# A nanobody against a Corallococcus glycosyltransferase

Target, a glycosyltransferase family 2 protein from Corallococcus carmarthensis (possibly a single domain of it): MSNPTPKRPRVSVVIPAFNVERYLGAALASALGQTVEDVEVVVVDDGSTDGTVAVARGQGDARVRVFENERNQGPARTRNVAIEQARGEWIAILDADDWWKQDRLERLLGNRPANDVP

Starting binder, a nanobody (VHH): QVQLQESGGGLVQAGGSLRLSCKASGIIFSSVVTTWYRQAPGKERELVALILPNGRTRTVDSVKGRFTISRDNVQNTVYLEMNNLKPEDTAVYYCNALIMKLKEDYWGQGTQVTVSS

Folding the sequences together gives this model.
């Protein structure tokens, strides 16, 4: 009998974040509340000066992983950092100032072929 | 014009319970993100709990299991039920309504919660 190995999440929800303390809570709640439960949420903070990091780290959900850039590097690089940290079979990008309906990932996975995401 | 009015705050002994209410006019809570924040003296305002338009809720780790956010769509009112209160929960509690698509939010005036040991 072998020990269980760490599971690869089915989806990594990637959230690049910069000064989004007002919005990030809703984004996180919508990602964590998906009908697809086998997710991780990867937040990369791009050197925020507001309460963004506190919101991200205060969720009390083990599926949330938070990374911080040493300084602001811009949205494109922050997104790429989050993608590099993602461990999921699929990657879905959620803007920190948006939120998803609860079946968003379920519908996306049902409509996509199994391949690399462009 | 949007107005939010909090009520239900007060003085309570540690271990006690309170229910805060936020009643709105000019906005429908089921179409916005509603958040309870709190601010203790000398500290920055912090998110406590939120409810999405679709009814999904989250509470922060420091109050998980003790606080519950809910919404009554008929009365257009959002609640924060607070149980097993601790002195560190002492703060002014604010209701916030956020229209995500417009990036506009509205605040109530706040209600004081004081928890004595």
């Amino acid at each position: 009998m072998s020990n269980p190995t760490p599971k690869r999440p089915r989806v990594s929800v990637v959230i690049p974040a910069f000064n989004v303390e007002r919005y990030l809570g809703a984004a996180l709640a919508s990602a964590l509340g998906q009908t697809v439960e086998d997710v991780e949420v990867v937040v990369v903070d791009d050197g925020s000066t507001d309460g963004t990091v506190a919101v991200a780290r205060g969720q009390g959900d083990a599926r949330v992983r938070v990374f911080e850039n040493e300084r602001n590097q811009g949205p494109a690089r922050t997104r790429n950092v989050a993608i590099e940290q993602a461990r999921g079979e699929w990657i879905a990008i959620l803007d920190a100032d948006d939120w998803w309906k609860q079946d968003r990932l379920e519908r996306l996975l049902g409509n996509r072929p199994a391949n690399d995401v462009p | 014009q949007v107005q939010l009015q909090e009520s239900g705050g007060g003085l309570v002994q540690a271990g006690g319970s309170l229910r805060l209410s936020c009643k709105a006019s000019g906005i429908i809570f089921s179409s916005v993100v509603t958040t309870w924040y709190r601010q203790a003296p000398g500290k920055e305002r912090e998110l406590v709990a939120l409810i999405l338009p679709n009814g999904r809720t989250r509470t922060v780790d420091s109050v998980k299991g003790r606080f519950t956010i809910s919404r009554d769509n008929v009365q257009n009112t959002v609640y924060l039920e607070m149980n097993n209160l601790k002195p560190e929960d002492t703060a002014v509690y604010y209701c916030n309504a956020l229209i995500m698509k417009l990036k506009e939010d509205y605040w109530g005036q706040g209600t004081q919660v004081t928890v004595s040991s």

Residues are numbered sequentially along each chain, without an antibody numbering scheme. The modelled site centres on a target helix carrying Gly25, Ala26, Ala29 and Ser30, whose small residues lie mostly under the binder's CDR2. CDR3 meets target loops bearing Arg22, Tyr23, Asp97, Asp98 and Trp99, while the binder's framework reaches the target backbone around Gly58 and Gly60.

All structures and all effects on binding here come from computation, not measurement. Each mutant is built from the incumbent, the best design at that point, and compared with it.

## CDR3 and CDR2 on the loops and helix

Met100Trp replaces a CDR3 methionine that lies against target Tyr23, Asp97, Asp98 and Trp99. The substitution is predicted to be severely damaging. The mutant cannot be placed on the target with confidence, so its contacts are unknown. A slender, flexible methionine can probably fit between these loops where a rigid indole cannot.

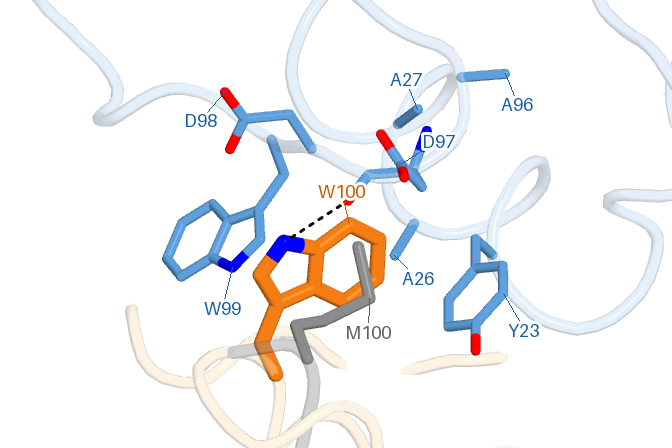
Met100Trp beside target Tyr23, Asp97, Asp98 and Trp99, with the old side chain in gray, the new one in orange and the target's residues in blue. These views use one predicted model apiece and draw its polar contacts as dashes; the text goes by what most predictions agree on, which may be fewer bonds.

Leu50Asp puts a carboxylate in CDR2, where leucine rests on target Gly25. The predicted damage is large, and no reliable binding mode emerges. Glycine leaves the helix surface open to a nonpolar partner, and a charge placed there would probably lose its water without finding a countercharge.

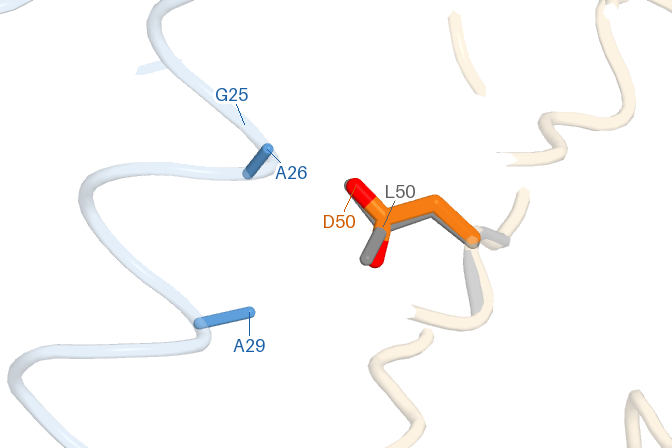
Leu50Asp laid onto the earlier design's pose, with target Gly25, Ala26 and Ala29.

Leu50Pro exchanges the same leucine over target Gly25 for a compact ring. This too is predicted to be highly damaging, and the arrangement of the complex becomes uncertain. Proline has a shorter reach and lacks a backbone NH, so it may both uncover the helix and disturb the binder's strand.

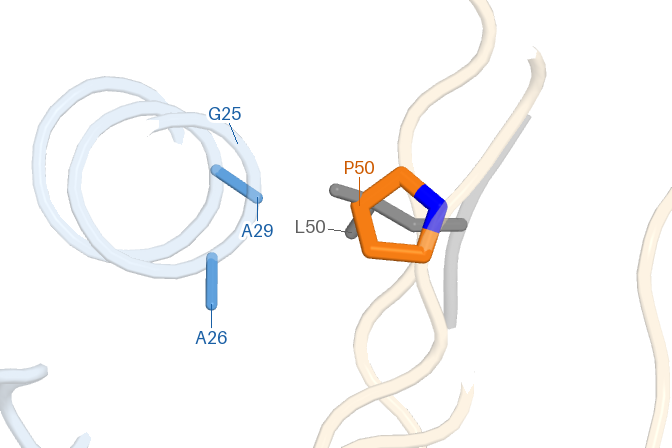
Leu50Pro facing target Gly25, Ala26 and Ala29.

Leu50Trp offers target Gly25 a large aromatic in place of that leucine. Heavy damage is again predicted, with no dependable model of the complex. Hydrophobicity alone appears insufficient, perhaps because the indole holds the rest of CDR2 away from the helix.

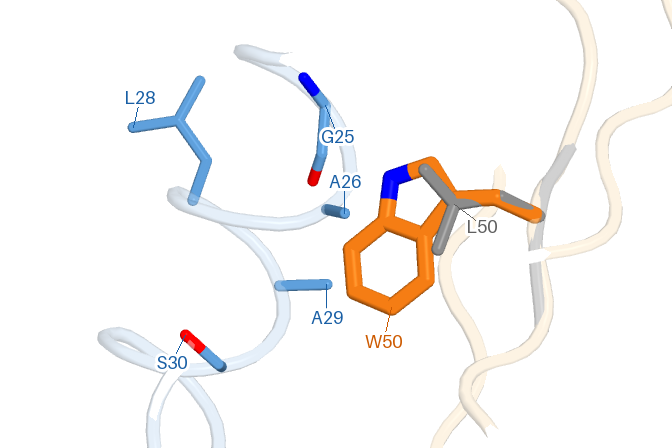
Leu50Trp superimposed on the earlier design's pose, with target Gly25, Ala26, Leu28, Ala29 and Ser30.

## CDR3 around target Arg22, Tyr23 and Asp97

Lys103Ile changes a binder lysine that lies against target Tyr23 and Asp97 and forms a salt bridge with the latter. The mutant is predicted to fare far worse than the incumbent. It has no trustworthy bound orientation from which to read contacts, but isoleucine cannot pair with a carboxylate, and the missing charge is a likely cause of the damage.

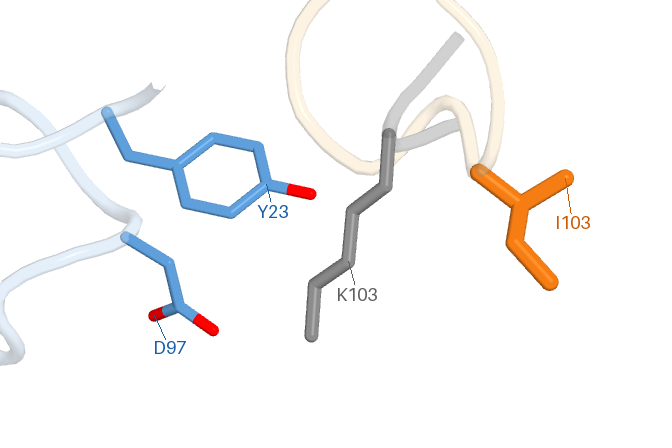
Lys103Ile laid onto the earlier design's pose, beside target Tyr23 and Asp97.

Asp105Trp replaces the binder aspartate that forms a salt bridge with target Arg22. The prediction is strongly damaging, and the binder's placement is left unresolved. Tryptophan can stack with arginine in principle, but here it seems a poor substitute for a small, oppositely charged partner.

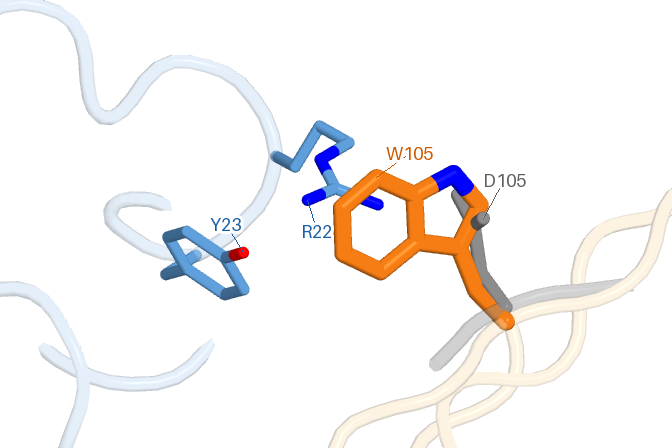
Asp105Trp overlaid on the earlier design's pose, with target Arg22 and Tyr23.

Leu98Thr shortens a CDR3 side chain that touches target Tyr23 and gives it a hydroxyl. It is predicted to be damaging, though less so than the preceding substitutions, and the starting design remains the incumbent. Threonine still reaches Tyr23. Binder Leu50 gains contact with target Ala26 and binder Asp105 settles against target Arg22, while binder Met100 parts from target Trp99. The smaller, more polar residue probably covers the tyrosine ring less well.

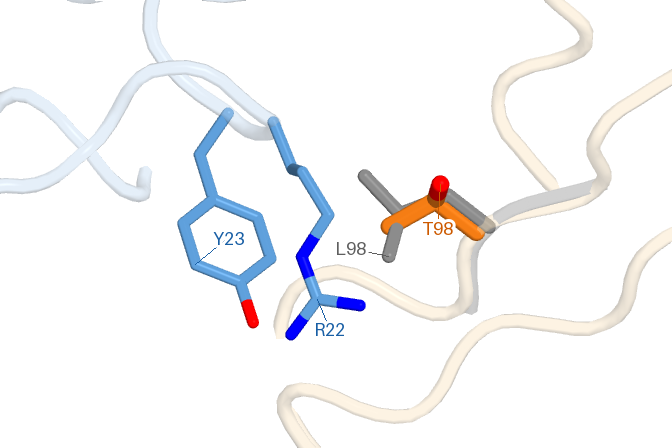
Leu98Thr next to target Arg22 and Tyr23.

## The rim of the interface and nearby loop positions

Arg56Val swaps a long, charged CDR2 residue, which touches target Gly33 near the end of the helix, for a short branched one. The substitution is predicted to be advantageous, and this mutant becomes the incumbent. Val56 lies against target Gln102 instead, and binder Met100 adds a contact with target Ala26. The arginine has no salt bridge to give up, so valine may provide useful packing without the cost of immobilising a flexible, charged chain.

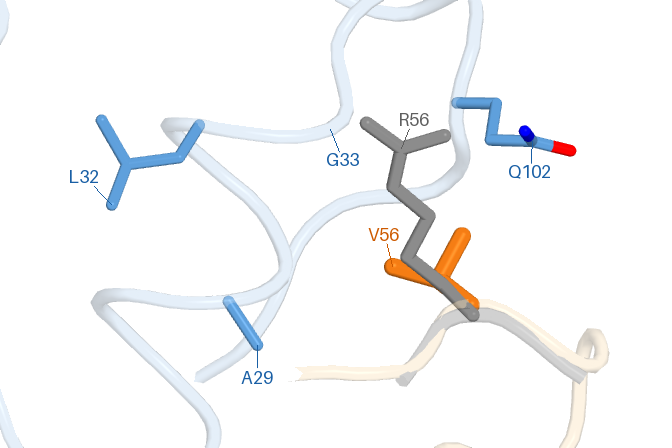
Arg56Val among target Ala29, Leu32, Gly33 and Gln102.

Ile99Arg, made on the Val56 design, alters a CDR3 residue with no persistent contact to the target. An advantage is predicted, and Arg99 joins Val56 in the incumbent. The arginine has no lasting target partner either, so the contacts do not explain the gain. An effect on the shape or solvation of the loop is possible.

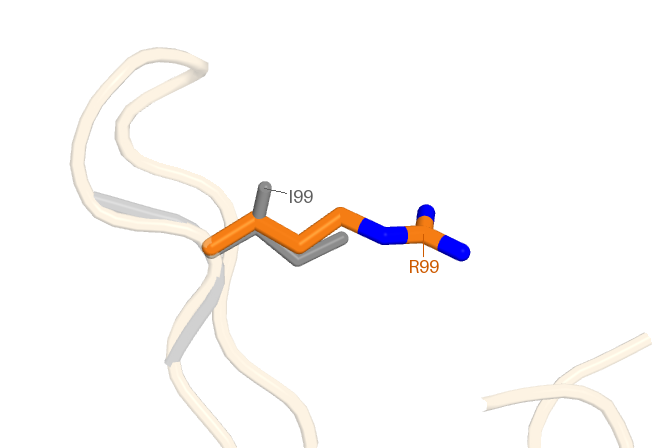
Ile99Arg, with no target residue near enough to be drawn.

Phe29Leu trims an aromatic in CDR1 that likewise makes no consistent contact with the target. It is predicted to be tolerated, with essentially no change, and is not carried forward. Leucine also stays off the target and probably fills much the same hydrophobic role within the binder.

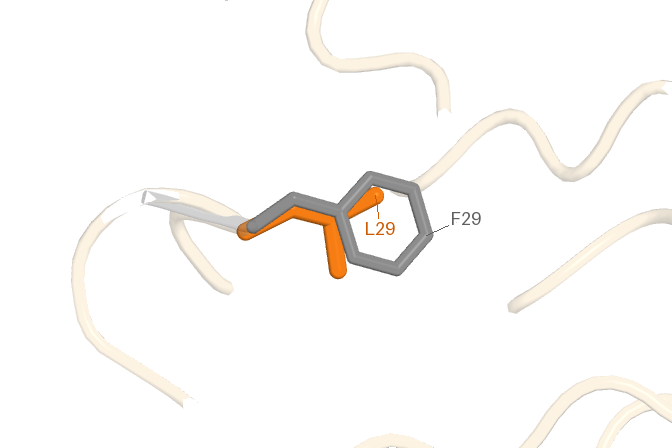
Phe29Leu, with no target residue within drawing distance.

## CDR2 between the helix and target Trp99

Pro53His replaces the CDR2 proline that sits against target Trp99. The predicted effect is severely damaging. Histidine still touches the indole, but binder Leu52 and Asn54 both lose it, and binder Leu50 loses a contact with target Ala26 that the incumbent now makes. Proline probably holds the turn in a shape that presents its neighbours to the target together.

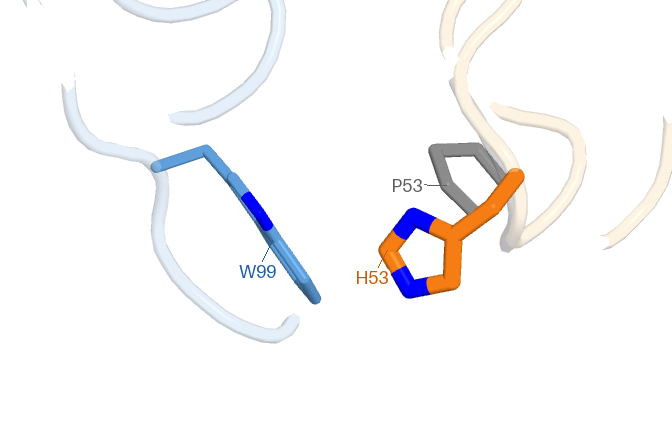
Pro53His against target Trp99.

Leu50Met substitutes an unbranched side chain of similar size for the binder leucine covering target Gly25 and Ala26. Conservative as it looks, the change is predicted to be highly damaging. Methionine keeps both local contacts, yet binder Leu52 leaves target Trp99, binder Lys103 no longer packs against target Asp97, and the backbone hydrogen bond between binder Asp61 and target Gly58 disappears. Such scattered losses suggest a shift in how the whole binder sits. Together with the aspartate, proline and tryptophan mutants, this points to a need for leucine's particular shape.

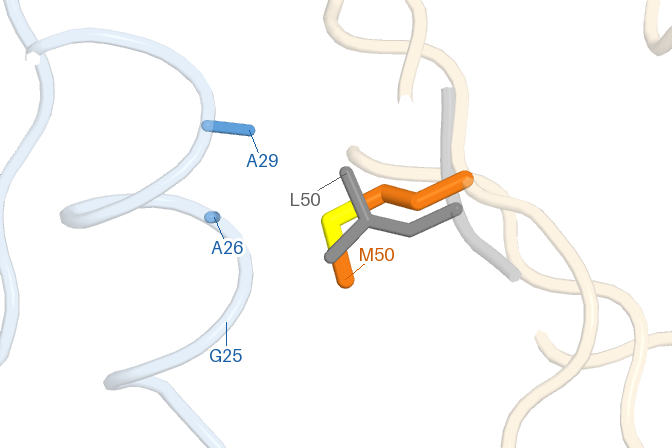
Leu50Met over target Gly25, Ala26 and Ala29.

Val56Arg restores the original CDR2 residue in the presence of Arg99, removing the valine that touches target Gln102. The reversion is predicted to be damaging, so valine stays. Arginine returns to target Gly33 and gives up Gln102. The preference for valine thus holds with either isoleucine or arginine at binder position 99, which supports a local packing explanation.

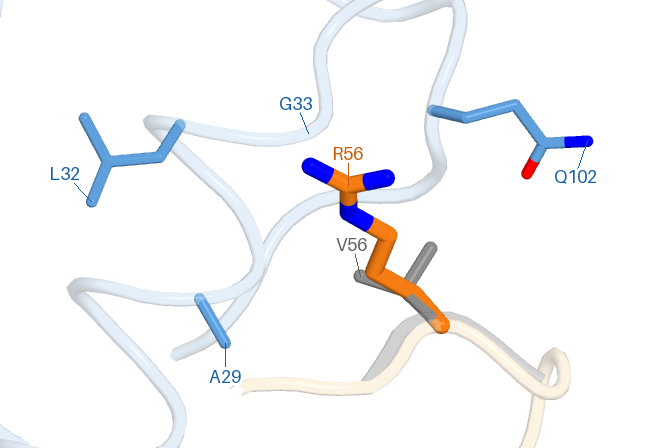
Val56Arg with target Ala29, Leu32, Gly33 and Gln102.

Asn54Thr exchanges one small polar CDR2 residue for another at a point of contact with target Trp99. The mutant is predicted to be about level with the incumbent, so the substitution is tolerated but not adopted. Threonine keeps the contact, although binder Leu52 loses its own with Trp99. That loss therefore seems affordable, and is unlikely by itself to account for the damage from Pro53His or Leu50Met.

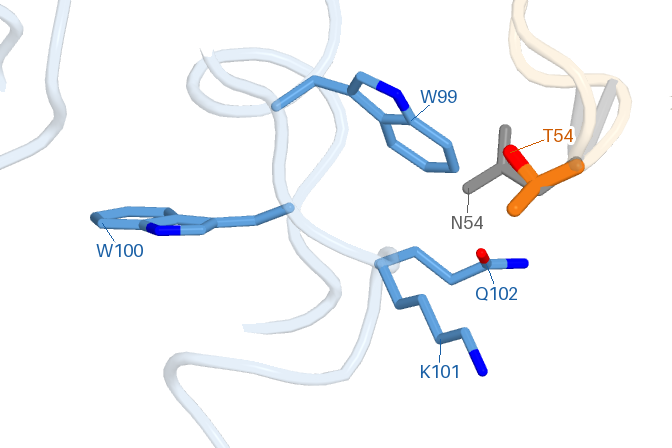
Asn54Thr beside target Trp99, Trp100, Lys101 and Gln102.

## The acidic loops and the helix face

Lys103Tyr puts a phenol in place of the CDR3 lysine. In the incumbent this lysine lies against target Tyr23 and Asp97, pairs its charge with Asp97, and hydrogen-bonds through its backbone to target Arg22. The substitution is predicted to be damaging. Tyrosine keeps both packing contacts and forms a hydrogen bond with Asp97, but the salt bridge and the Arg22 bond are gone, as is the contact of binder Met100 with target Trp99. A neutral hydrogen bond may replace part of what the ion pair supplies, which would fit the heavier damage seen with isoleucine.

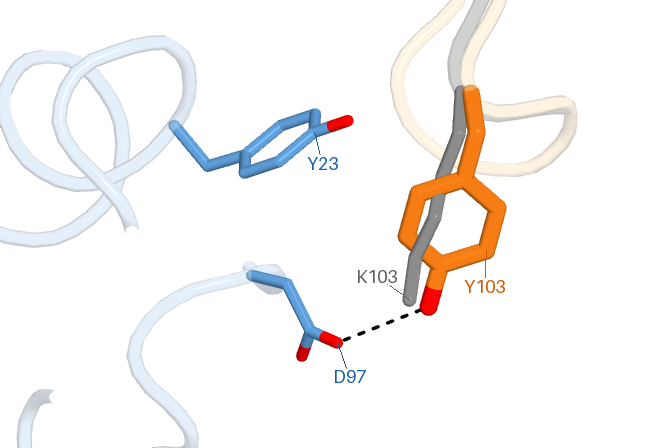
Lys103Tyr next to target Tyr23 and Asp97.

Arg58Leu changes a CDR2 arginine that touches target Ala29 and Leu32, hydrogen-bonds to the backbone of target Gln59, and forms a salt bridge with target Asp61 while lying close to the like charge of target Arg63. The exchange is predicted to be advantageous, and the incumbent now carries Leu58 along with Val56 and Arg99. Leucine nestles against target Leu28, Ala29 and Gln59. In the binder's framework, Val60 gains contact with target Gly58, and Lys64 moves its hydrogen bond from the backbone of target Gly60 to that of Gln59. Nonpolar packing and relief from repulsion by Arg63 plausibly outweigh the lost polar bonds.

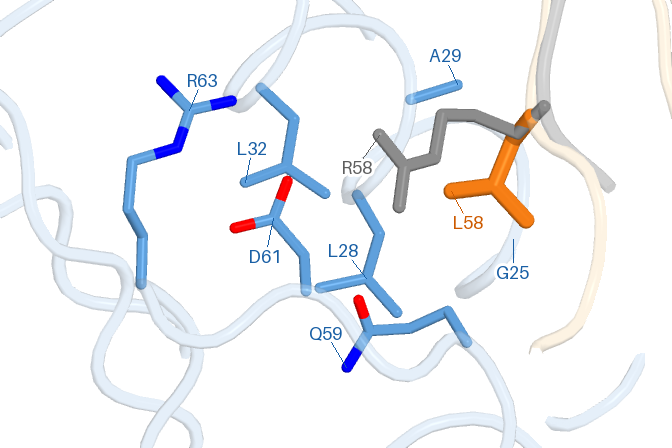
Arg58Leu with target Leu28, Ala29, Leu32, Gln59, Asp61 and Arg63.

Lys103Arg puts a guanidinium group where the binder lysine engages target Arg22, Tyr23 and Asp97. It is predicted to be tolerated, with no clear difference, and the incumbent keeps lysine. Arginine retains the packing on Tyr23 and Asp97 and the salt bridge, though not the backbone bond to Arg22. Set beside isoleucine and tyrosine, it suggests that positive charge on a long side chain is the main requirement here.

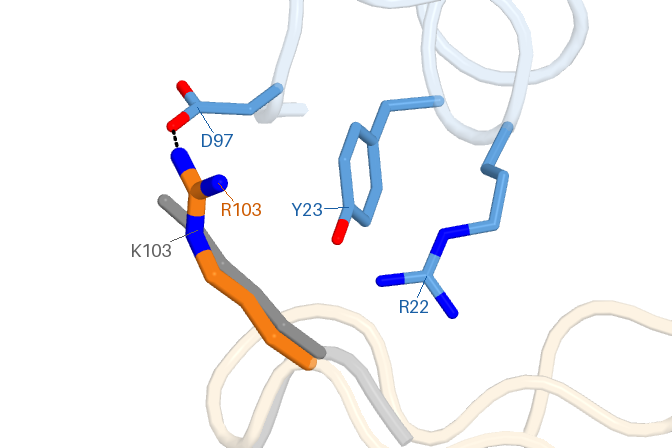
Lys103Arg beside target Arg22, Tyr23 and Asp97.

Leu52Asp introduces a charge at the CDR2 leucine that spans target Ala26, Ala29, Ser30 and Trp99. Severe damage is predicted. Aspartate forms a hydrogen bond with Trp99 but keeps none of the leucine's packing, and binder Leu50 loses target Ala26. New contacts of binder Asn54 with target Gln102 and binder Val56 with target Ala29 do not compensate. The hydrogen bond probably cannot repay the cost of placing a carboxylate on this largely nonpolar patch.

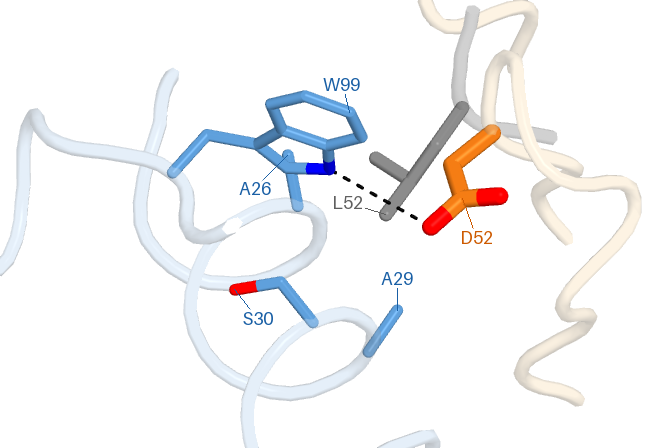
Leu52Asp facing target Ala26, Ala29, Ser30 and Trp99.

## The whole interface

The best design overall is Arg56Val/Arg58Leu/Ile99Arg. Together these substitutions are predicted to be strongly advantageous relative to the start, and the interface is modelled with confidence.

Final binder: QVQLQESGGGLVQAGGSLRLSCKASGIIFSSVVTTWYRQAPGKERELVALILPNGVTLTVDSVKGRFTISRDNVQNTVYLEMNNLKPEDTAVYYCNALRMKLKEDYWGQGTQVTVSS

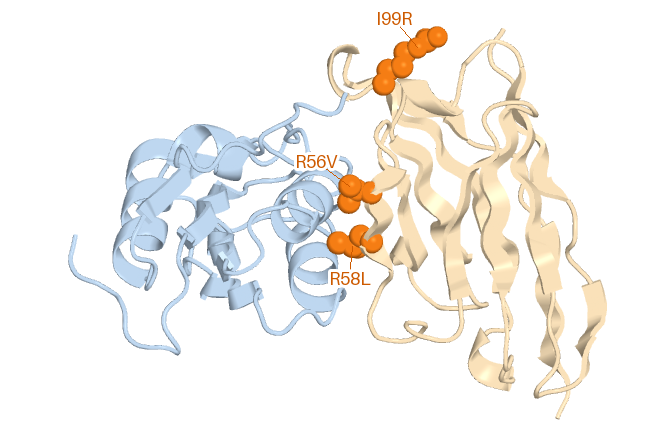
The whole final complex, with the target in pale blue, the binder in pale orange and the side chains of Arg56Val/Arg58Leu/Ile99Arg as orange spheres.

The predictions favor a closely fitted, nonpolar CDR2 over the small residues of the target helix. Binder Leu50 and Leu52 form its core, with Pro53 against target Trp99 and either asparagine or threonine at position 54. Valine at binder position 56 and leucine at 58 are preferred to arginine, even at the price of a salt bridge.

On the target's loops, the predictions favor complementary charges: lysine or arginine at binder position 103 for target Asp97, and aspartate at 105 for target Arg22. Binder Leu98 and Met100 supply nonpolar cover for target Tyr23, and the framework adds hydrogen bonds to the target backbone at Gly58 and Gln59. Away from direct contact, arginine is preferred to isoleucine at binder position 99 for reasons that remain unclear, and position 29 accepts phenylalanine or leucine.

The binder changes expected to weaken binding, and so best avoided, are a carboxylate at 50 or 52, tryptophan at 50, 100 or 105, histidine at 53, threonine at 98 and a neutral residue at 103. Position 50 appears especially exacting, since neither proline nor even methionine can stand in for its leucine.